The target is the ribonuclease VapC from Cyanobacteriota: MLVADTNVLIELFQPTANAEAVQAVWASDQDWHLPGLWIPEFRHILLKYLRSGAILLDEALAILADANAQFAHRTISVNTCECLAIAHRHGFSSYVAEFVLLARQLGCPLLTFDRKLLQLFPDVALKPGS

The starting nanobody, numbered sequentially along its chain, is: QVQLVESGGGLVQPRGSLRLSCAASGFTFSVYNISWYRQAPGKEREMVSTIRNFNGRTNYSDSVKGRFTISRDNAKNTVYLHMNSLKPEDTAVYYCNAEGPKGLPWGQGTQVTVSS

Here is the predicted structure of the unmutated complex.
């Protein structure tokens, strides 16, 4: 069981140099959970690919449908007040706090490439391939 | 060393069939979206078909839709292009390539020639 950062999740659908590390985790553990924020973040990442010409609209819609089919039922709410409190305490984005808080709530790792998260939250943050 | 090797091309009569193979080494093929391209003499390389890593969704250019089928065998680290109902305009060098890390080299390709 683990929580995935949206930038980790996207590697399953739009591979970059990081894809092999992410896919190795997916092959060993498909029990991934995400806070509700993943939906607008994932959609916006696809919009960036569309605007750059890297994918076509029908491709982006198919990717979004596949991501929703796999992960919509894996979406878990976190306490909004706690998200704000943690973000204020540590001086980072309340968006990021949703991922950290969910991982702590579930007692499982947070997969992320974010160096700040890996440094600030070594109790839960884990880099794919580490 | 990352490498892509295309094979299975040849000379075929119109309405004939061929199966092309694309074998990868030096990286895990299953994690990437794989496309077949083709290039006729004096023309630009064009996308023919793509198979995506997640759920194996496939896309085809209008010129080959209904005649060509892309498939993937992750255990063999190989992608295939099954070409049916071949036409003289399908004559080209066929290449495979992965969407992913920039700078992935093109293979030498495999020649498909459909006689008139």
């Amino acid at each position: 069981m683990l929580v995935a950062d949206t930038n980790v999740l996207i590697e399953l659908f739009q591979p970059t140099a990081n894809a092999e590390a992410v896919q190795a985790v997916w092959a060993s553990d498909q029990d991934w959970h995400l806070p509700g924020l993943w939906i607008p973040e994932f959609r916006h990442i696809l919009l960036k690919y569309l605007r750059s010409g890297a994918i076509l609209l029908d491709e982006a819609l198919a990717i979004l449908a596949d991501a929703n089919a796999q992960f919509a039922h894996r979406t878990i709410s976190v306490n909004t007040c706690e998200c704000l409190a943690i973000a204020h305490r540590h001086g980072f984005s309340s968006y990021v706090a949703e991922f950290v808080l969910l991982a702590r709530q579930l007692g499982c790792p947070l997969l992320t490439f974010d160096r700040k998260l890996l440094q600030l939250f070594p109790d839960v943050a884990l880099k794919p391939g580490s | 060393q990352v490498q892509l090797v295309e094979s299975g091309g040849g000379l075929v009569q119109p309405r004939g069939s061929l199966r092309l193979s694309c074998a990868a080494s030096g990286f895990t093929f299953s994690v990437y979206n794989i496309s077949w391209y083709r290039q006729a003499p004096g023309k630009e390389r064009e996308m023919v078909s793509t198979i995506r890593n997640f759920n194996g969704r496939t896309n085809y250019s209008d010129s080959v839709k209904g005649r060509f089928t892309i498939s993937r065998d992750n255990a063999k680290n190989t992608v295939y292009l099954h070409m049916n109902s071949l036409k003289p305009e399908d004559t080209a060098v066929y290449y495979c390539n992965a969407e992913g890390p920039k700078g992935l080299p093109w293979g030498q390709g495999t020649q498909v020639t459909v006689s008139s």

All structures and effects on binding described here were computed, not measured.

## Design 1: F27L, T28A, E99Y

F27L and T28A changed CDR1 residues that grazed the target's E20, and E99Y changed a CDR3 residue that grazed its P15. The design ranked level with the start, which remained the reference. The pose shifted, and Y99 only brushed the target. The binder's Y37 gained a hydrogen bond to the target's E59 while its R52 lost those to F13 and Q14, so gains and losses may have cancelled.

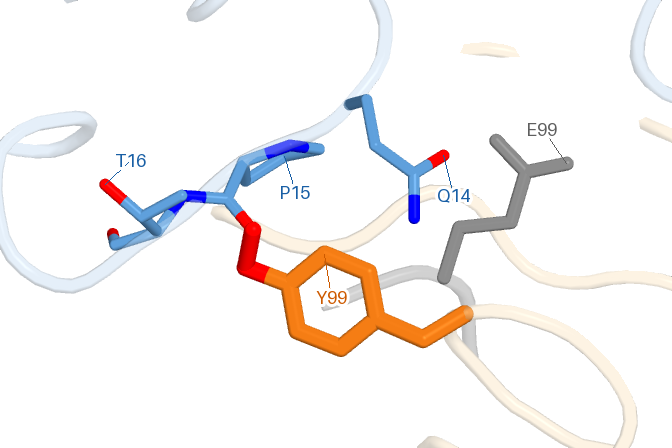
E99Y near the target's Q14, P15 and T16, with the old binder laid onto the new pose (old side chain gray, new orange, target residues blue). Each close-up shows one of several predicted models, with close polar atoms joined by dashes; the text goes by what most predictions agree on, which may be fewer bonds.

## Design 2: F29V

F29V shrank a CDR1 side chain that had no lasting contact with the target. The calculation favored it, and it became the reference. V29 made no lasting contact either, so the contacts do not explain the gain.

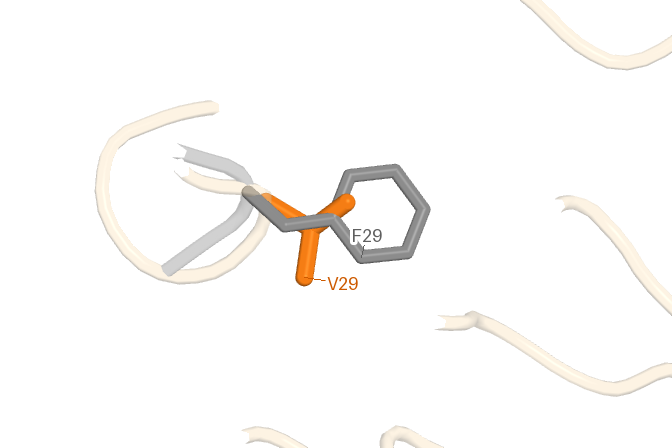
F29V, with no target residue close enough to draw.

## Design 3: V31L, N33P

V31L and N33P both altered CDR1. V31 had rested on the target's A19, E20 and Q23, while N33 had hydrogen-bonded to the F13 backbone and touched P15. The pair ranked far worse, and no reliable binding pose emerged. Proline cannot reproduce asparagine's hydrogen bond and constrains the backbone, though the bulkier leucine may also have contributed.

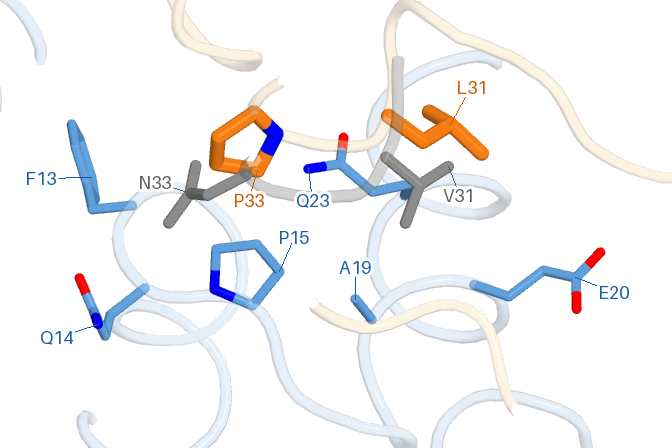
V31L and N33P beside the target's F13, P15, A19, E20 and Q23.

## Design 4: V31A, N33P, E99L

V31A and N33P replaced the same CDR1 contacts, and E99L replaced the glutamate skimming the target's P15. The result was a large predicted loss, with the placement again uncertain. Seeing this with both larger and smaller residues at position 31 cast suspicion on the shared proline, although it was never tested alone.

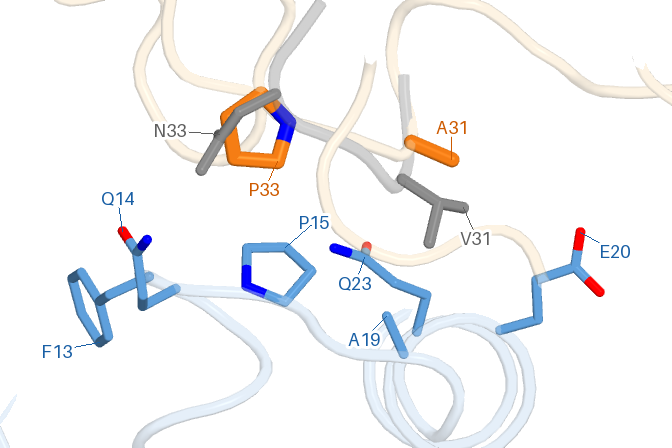
V31A and N33P beside the target's F13, P15, A19, E20 and Q23.

## Design 5: N53V, F54W

N53V and F54W lay in CDR2. N53 had hydrogen-bonded to the target's L12 backbone and touched P15, and F54 had lain against F13, D66 and Q70. Together the mutations were predicted to boost binding, and both entered the reference. V53 sat against the target's F13 and P15, while W54 kept the phenylalanine's partners and added L12 and W26. Covering more of this hydrophobic patch probably outweighed the lost hydrogen bond.

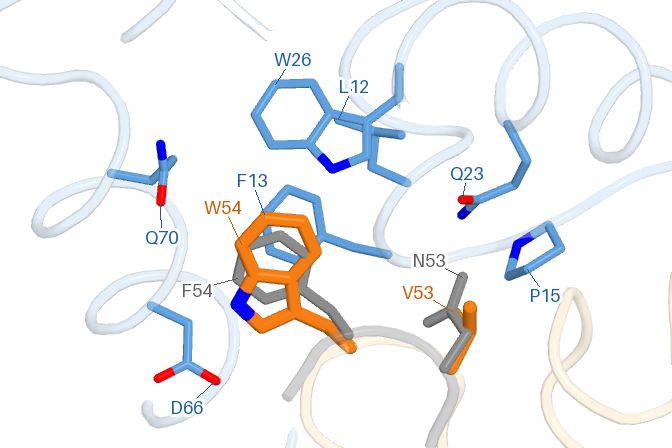
N53V and F54W among the target's L12, F13, P15, W26, D66 and Q70.

## Design 6: N33H, R52F, N59S

This design combined N33H in CDR1 with R52F and N59S in CDR2. N33 and R52 had both hydrogen-bonded to the target's F13 backbone and Q14. R52 had also formed a salt bridge with E59 and touched I63, and the binder's N59 had leaned on the target's E59. The calculation strongly disfavored the combination and could not place it with confidence. Phenylalanine offers neither arginine's charge nor its hydrogen bonds, a plausible cause, though the mutations were not separated.

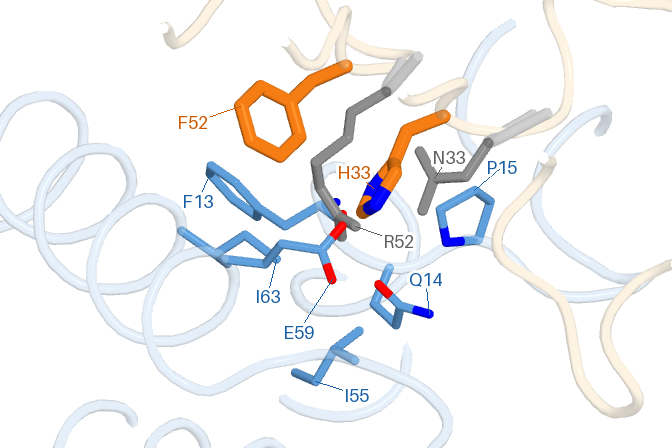
R52F and N33H near the target's F13, Q14, E59 and I63.

## Design 7: V53D, W54F

V53D put a charge where valine had met the target's F13 and P15, and W54F shrank the ring spanning L12, F13, W26, D66 and Q70. Binding was predicted to be much weaker, with no dependable pose. Burying a carboxylate against nonpolar groups is costly, and the smaller ring may have added to the penalty.

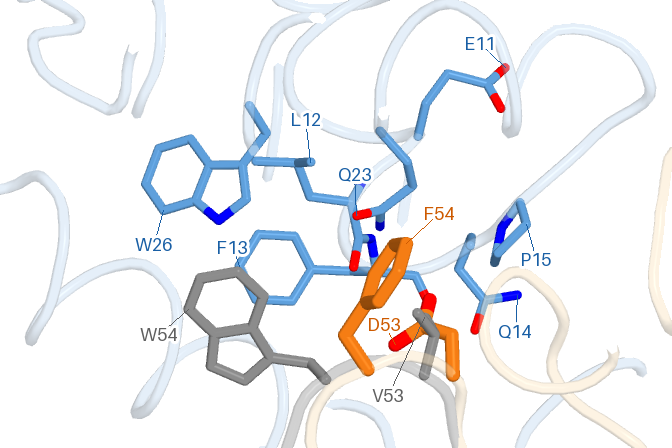
V53D and W54F, laid onto the earlier pose, near the target's L12, F13, P15 and W26.

## Design 8: S35Q, E99P, P101V

S35Q changed the end of CDR1, and E99P and P101V changed CDR3. Of the old residues, only E99 had reached the target, lightly, at P15. The design ranked better and became the reference, carrying all three forward.

The longer Q35 hydrogen-bonded to the backbone of the target's A54, while P99 and V101 made no persistent contact. Elsewhere, the binder's M47 settled against the target's L56 and its V31 backbone bonded to Q23, though Y32 let go of E20 and V53 of F13. The glutamine's reach is an appealing explanation, but its share could not be isolated.

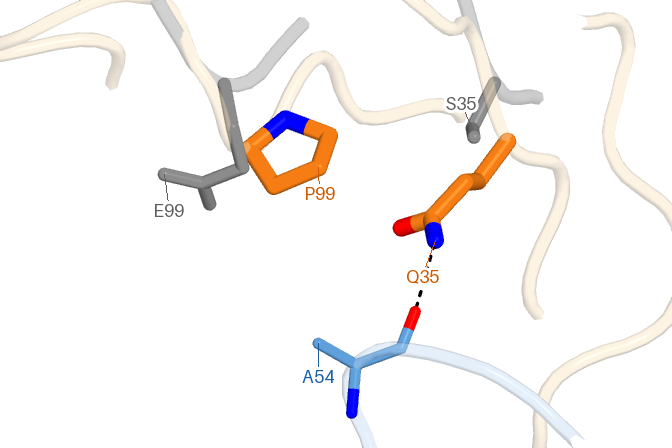
S35Q and E99P, with the target's A54.

## Design 9: W54F, K102E

W54F again replaced the tryptophan on the target's hydrophobic patch, while K102E reversed a CDR3 charge that had no regular partner on the target. The design ranked far below the reference. F54 kept the target's F13, D66 and Q70 but lost L12 and W26, which probably accounted for part of the drop. E102 stayed clear of the interface.

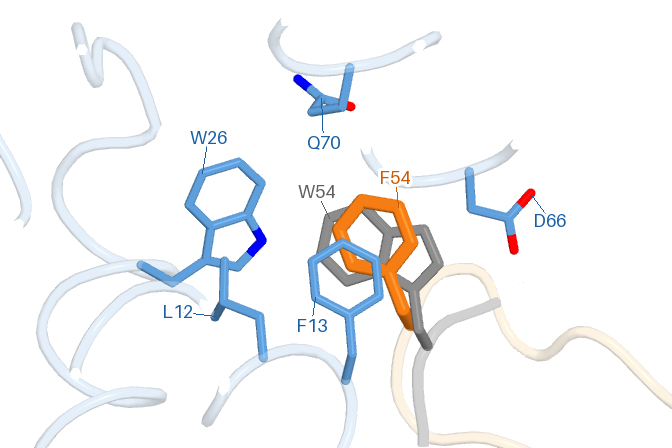
W54F among the target's L12, F13, W26, D66 and Q70.

## Design 10: W54F

Here W54F alone replaced the ring that touched the target's L12, F13, W26, D66 and Q70. It was predicted to diminish binding. Contact with L12 and W26 again disappeared, supporting the value of tryptophan's larger surface. The milder loss than in design 9 suggested that K102E had done additional harm there, for reasons the contacts left unclear.

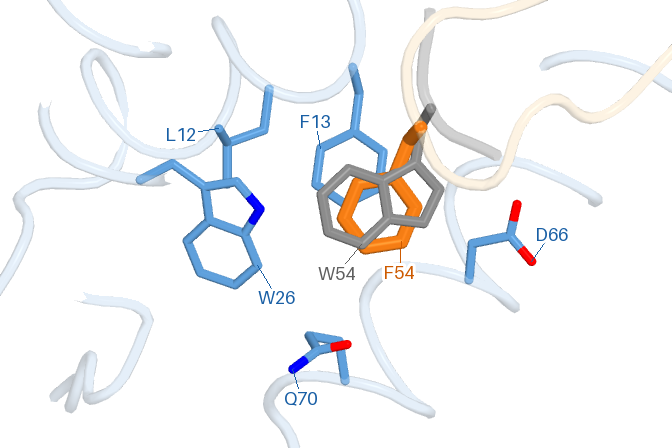
W54F on its own, with the target's L12, F13, W26, D66 and Q70.

## Design 11: R52K

R52K kept the positive charge of the CDR2 residue that engaged the target's F13 backbone, Q14, E59 and I63. A large predicted loss followed. K52 preserved only the salt bridge with E59. Charge alone was apparently insufficient: arginine's flat guanidinium group can donate hydrogen bonds to several partners across a span that lysine's amine cannot cover.

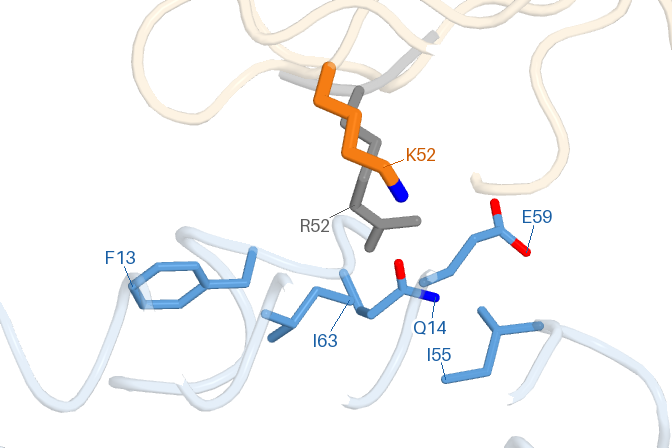
R52K near the target's F13, Q14, E59 and I63.

## Design 12: Y32F

Y32F removed the hydroxyl from a CDR1 ring lying on the target's P15 and T16. The ranking was essentially unchanged, and the reference kept its tyrosine. F32 made the same contacts, suggesting that the ring mattered more than the hydroxyl.

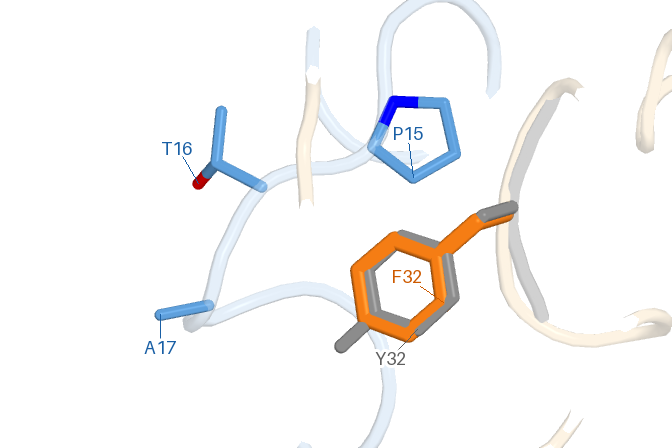
Y32F beside the target's P15, T16 and A17.

## Design 13: V53G, W54F

V53G removed the side chain resting on the target's P15, and W54F reduced the neighboring ring on the hydrophobic patch. The calculation disfavored the pair. G53 lost touch with the target, and in a shifted pose F54 reached L12, F13, Q23, W26 and Q70. However, the binder's N33 and Q35 lost their hydrogen bonds to Q14 and A54. The smaller ring thus seemed to reach L12 and W26 only at the expense of other contacts.

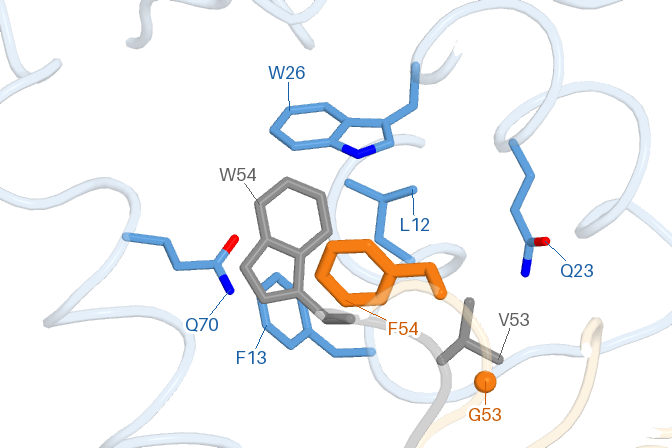
V53G and W54F near the target's L12, F13, Q23, W26 and Q70, with the old binder laid onto the new pose.

## Design 14: V53G, W54F, K102E

V53G and W54F replaced the same CDR2 contacts, now alongside K102E at the noncontacting CDR3 site. This design was also predicted to bind more weakly than the reference. The pose shifted, the same hydrogen bonds broke, and the binder's M47 left the target's L56. E102 found no partner and brought no clear extra penalty, so its effect may depend on context.

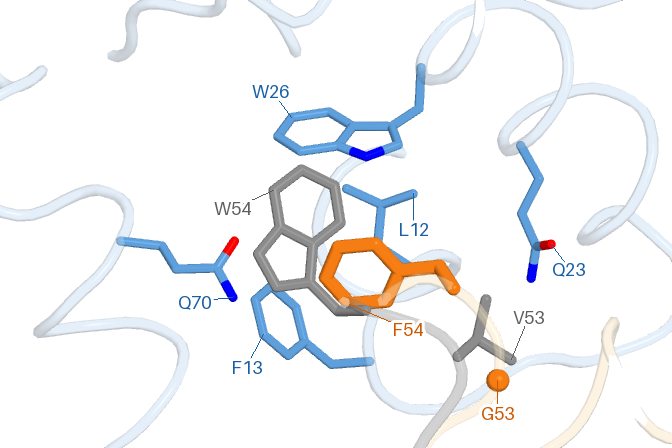
V53G and W54F in design 14 near the target's L12, F13, Q23, W26 and Q70, with the old binder laid onto the new pose.

## Design 15: V31N, G100Y

V31N replaced a CDR1 residue that touched the target's E20 and bonded through its backbone to Q23. G100Y added a ring where CDR3 had skimmed P15, T16 and A17. The design ranked much worse. N31 kept the Q23 bond but left E20. Y100 lay against the target's P15, T16 and Y49, while the binder's Y32 lost P15 and T16, suggesting that one ring displaced the other. The binder's D62 also sat near the target's like-charged D58. Neither mutation was tested alone.

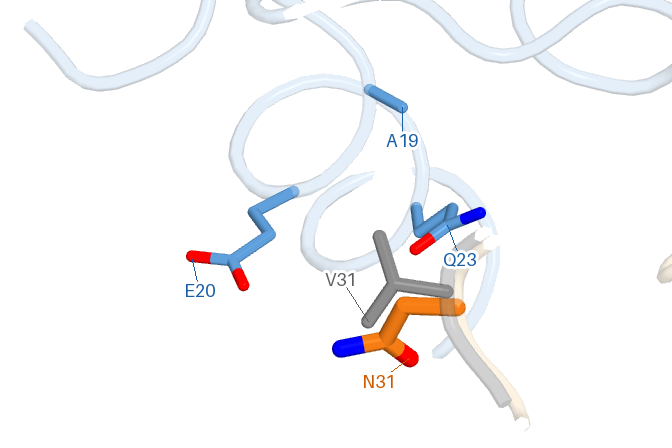
V31N beside the target's A19, E20 and Q23.

## The final design

Design 8 was the best overall, combining F29V, S35Q, N53V, F54W, E99P and P101V. It ranked far better than the start and had a confidently predicted interface.

Its sequence is: QVQLVESGGGLVQPRGSLRLSCAASGFTVSVYNIQWYRQAPGKEREMVSTIRVWNGRTNYSDSVKGRFTISRDNAKNTVYLHMNSLKPEDTAVYYCNAPGVKGLPWGQGTQVTVSS

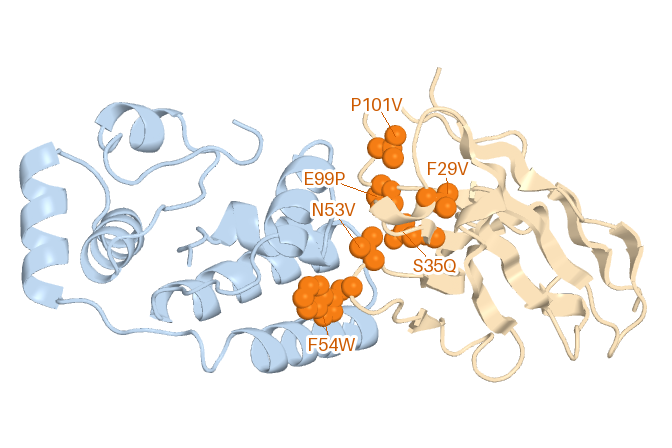
The final complex, with the target pale blue, the binder pale orange and side chains that differ from the start as orange spheres.

For this target, the predictions favored an interface carried by CDR1 and CDR2. At its center were arginine at binder position 52, engaging the target's F13 backbone, Q14 and E59, and tryptophan at 54, covering L12, F13 and W26. A small hydrophobic residue at 53 and an aromatic ring at 32 suited the target's P15. The binder's N33 and Q35 supplied hydrogen bonds to exposed target backbone, and its R57 and K65 paired with the acidic D66 and D58.

The calculations argued against lysine at 52 and phenylalanine at 54. With less certainty, since these came in combinations, they also disfavored proline at 33, aspartate or glycine at 53, phenylalanine at 52 and a bulky ring at 100.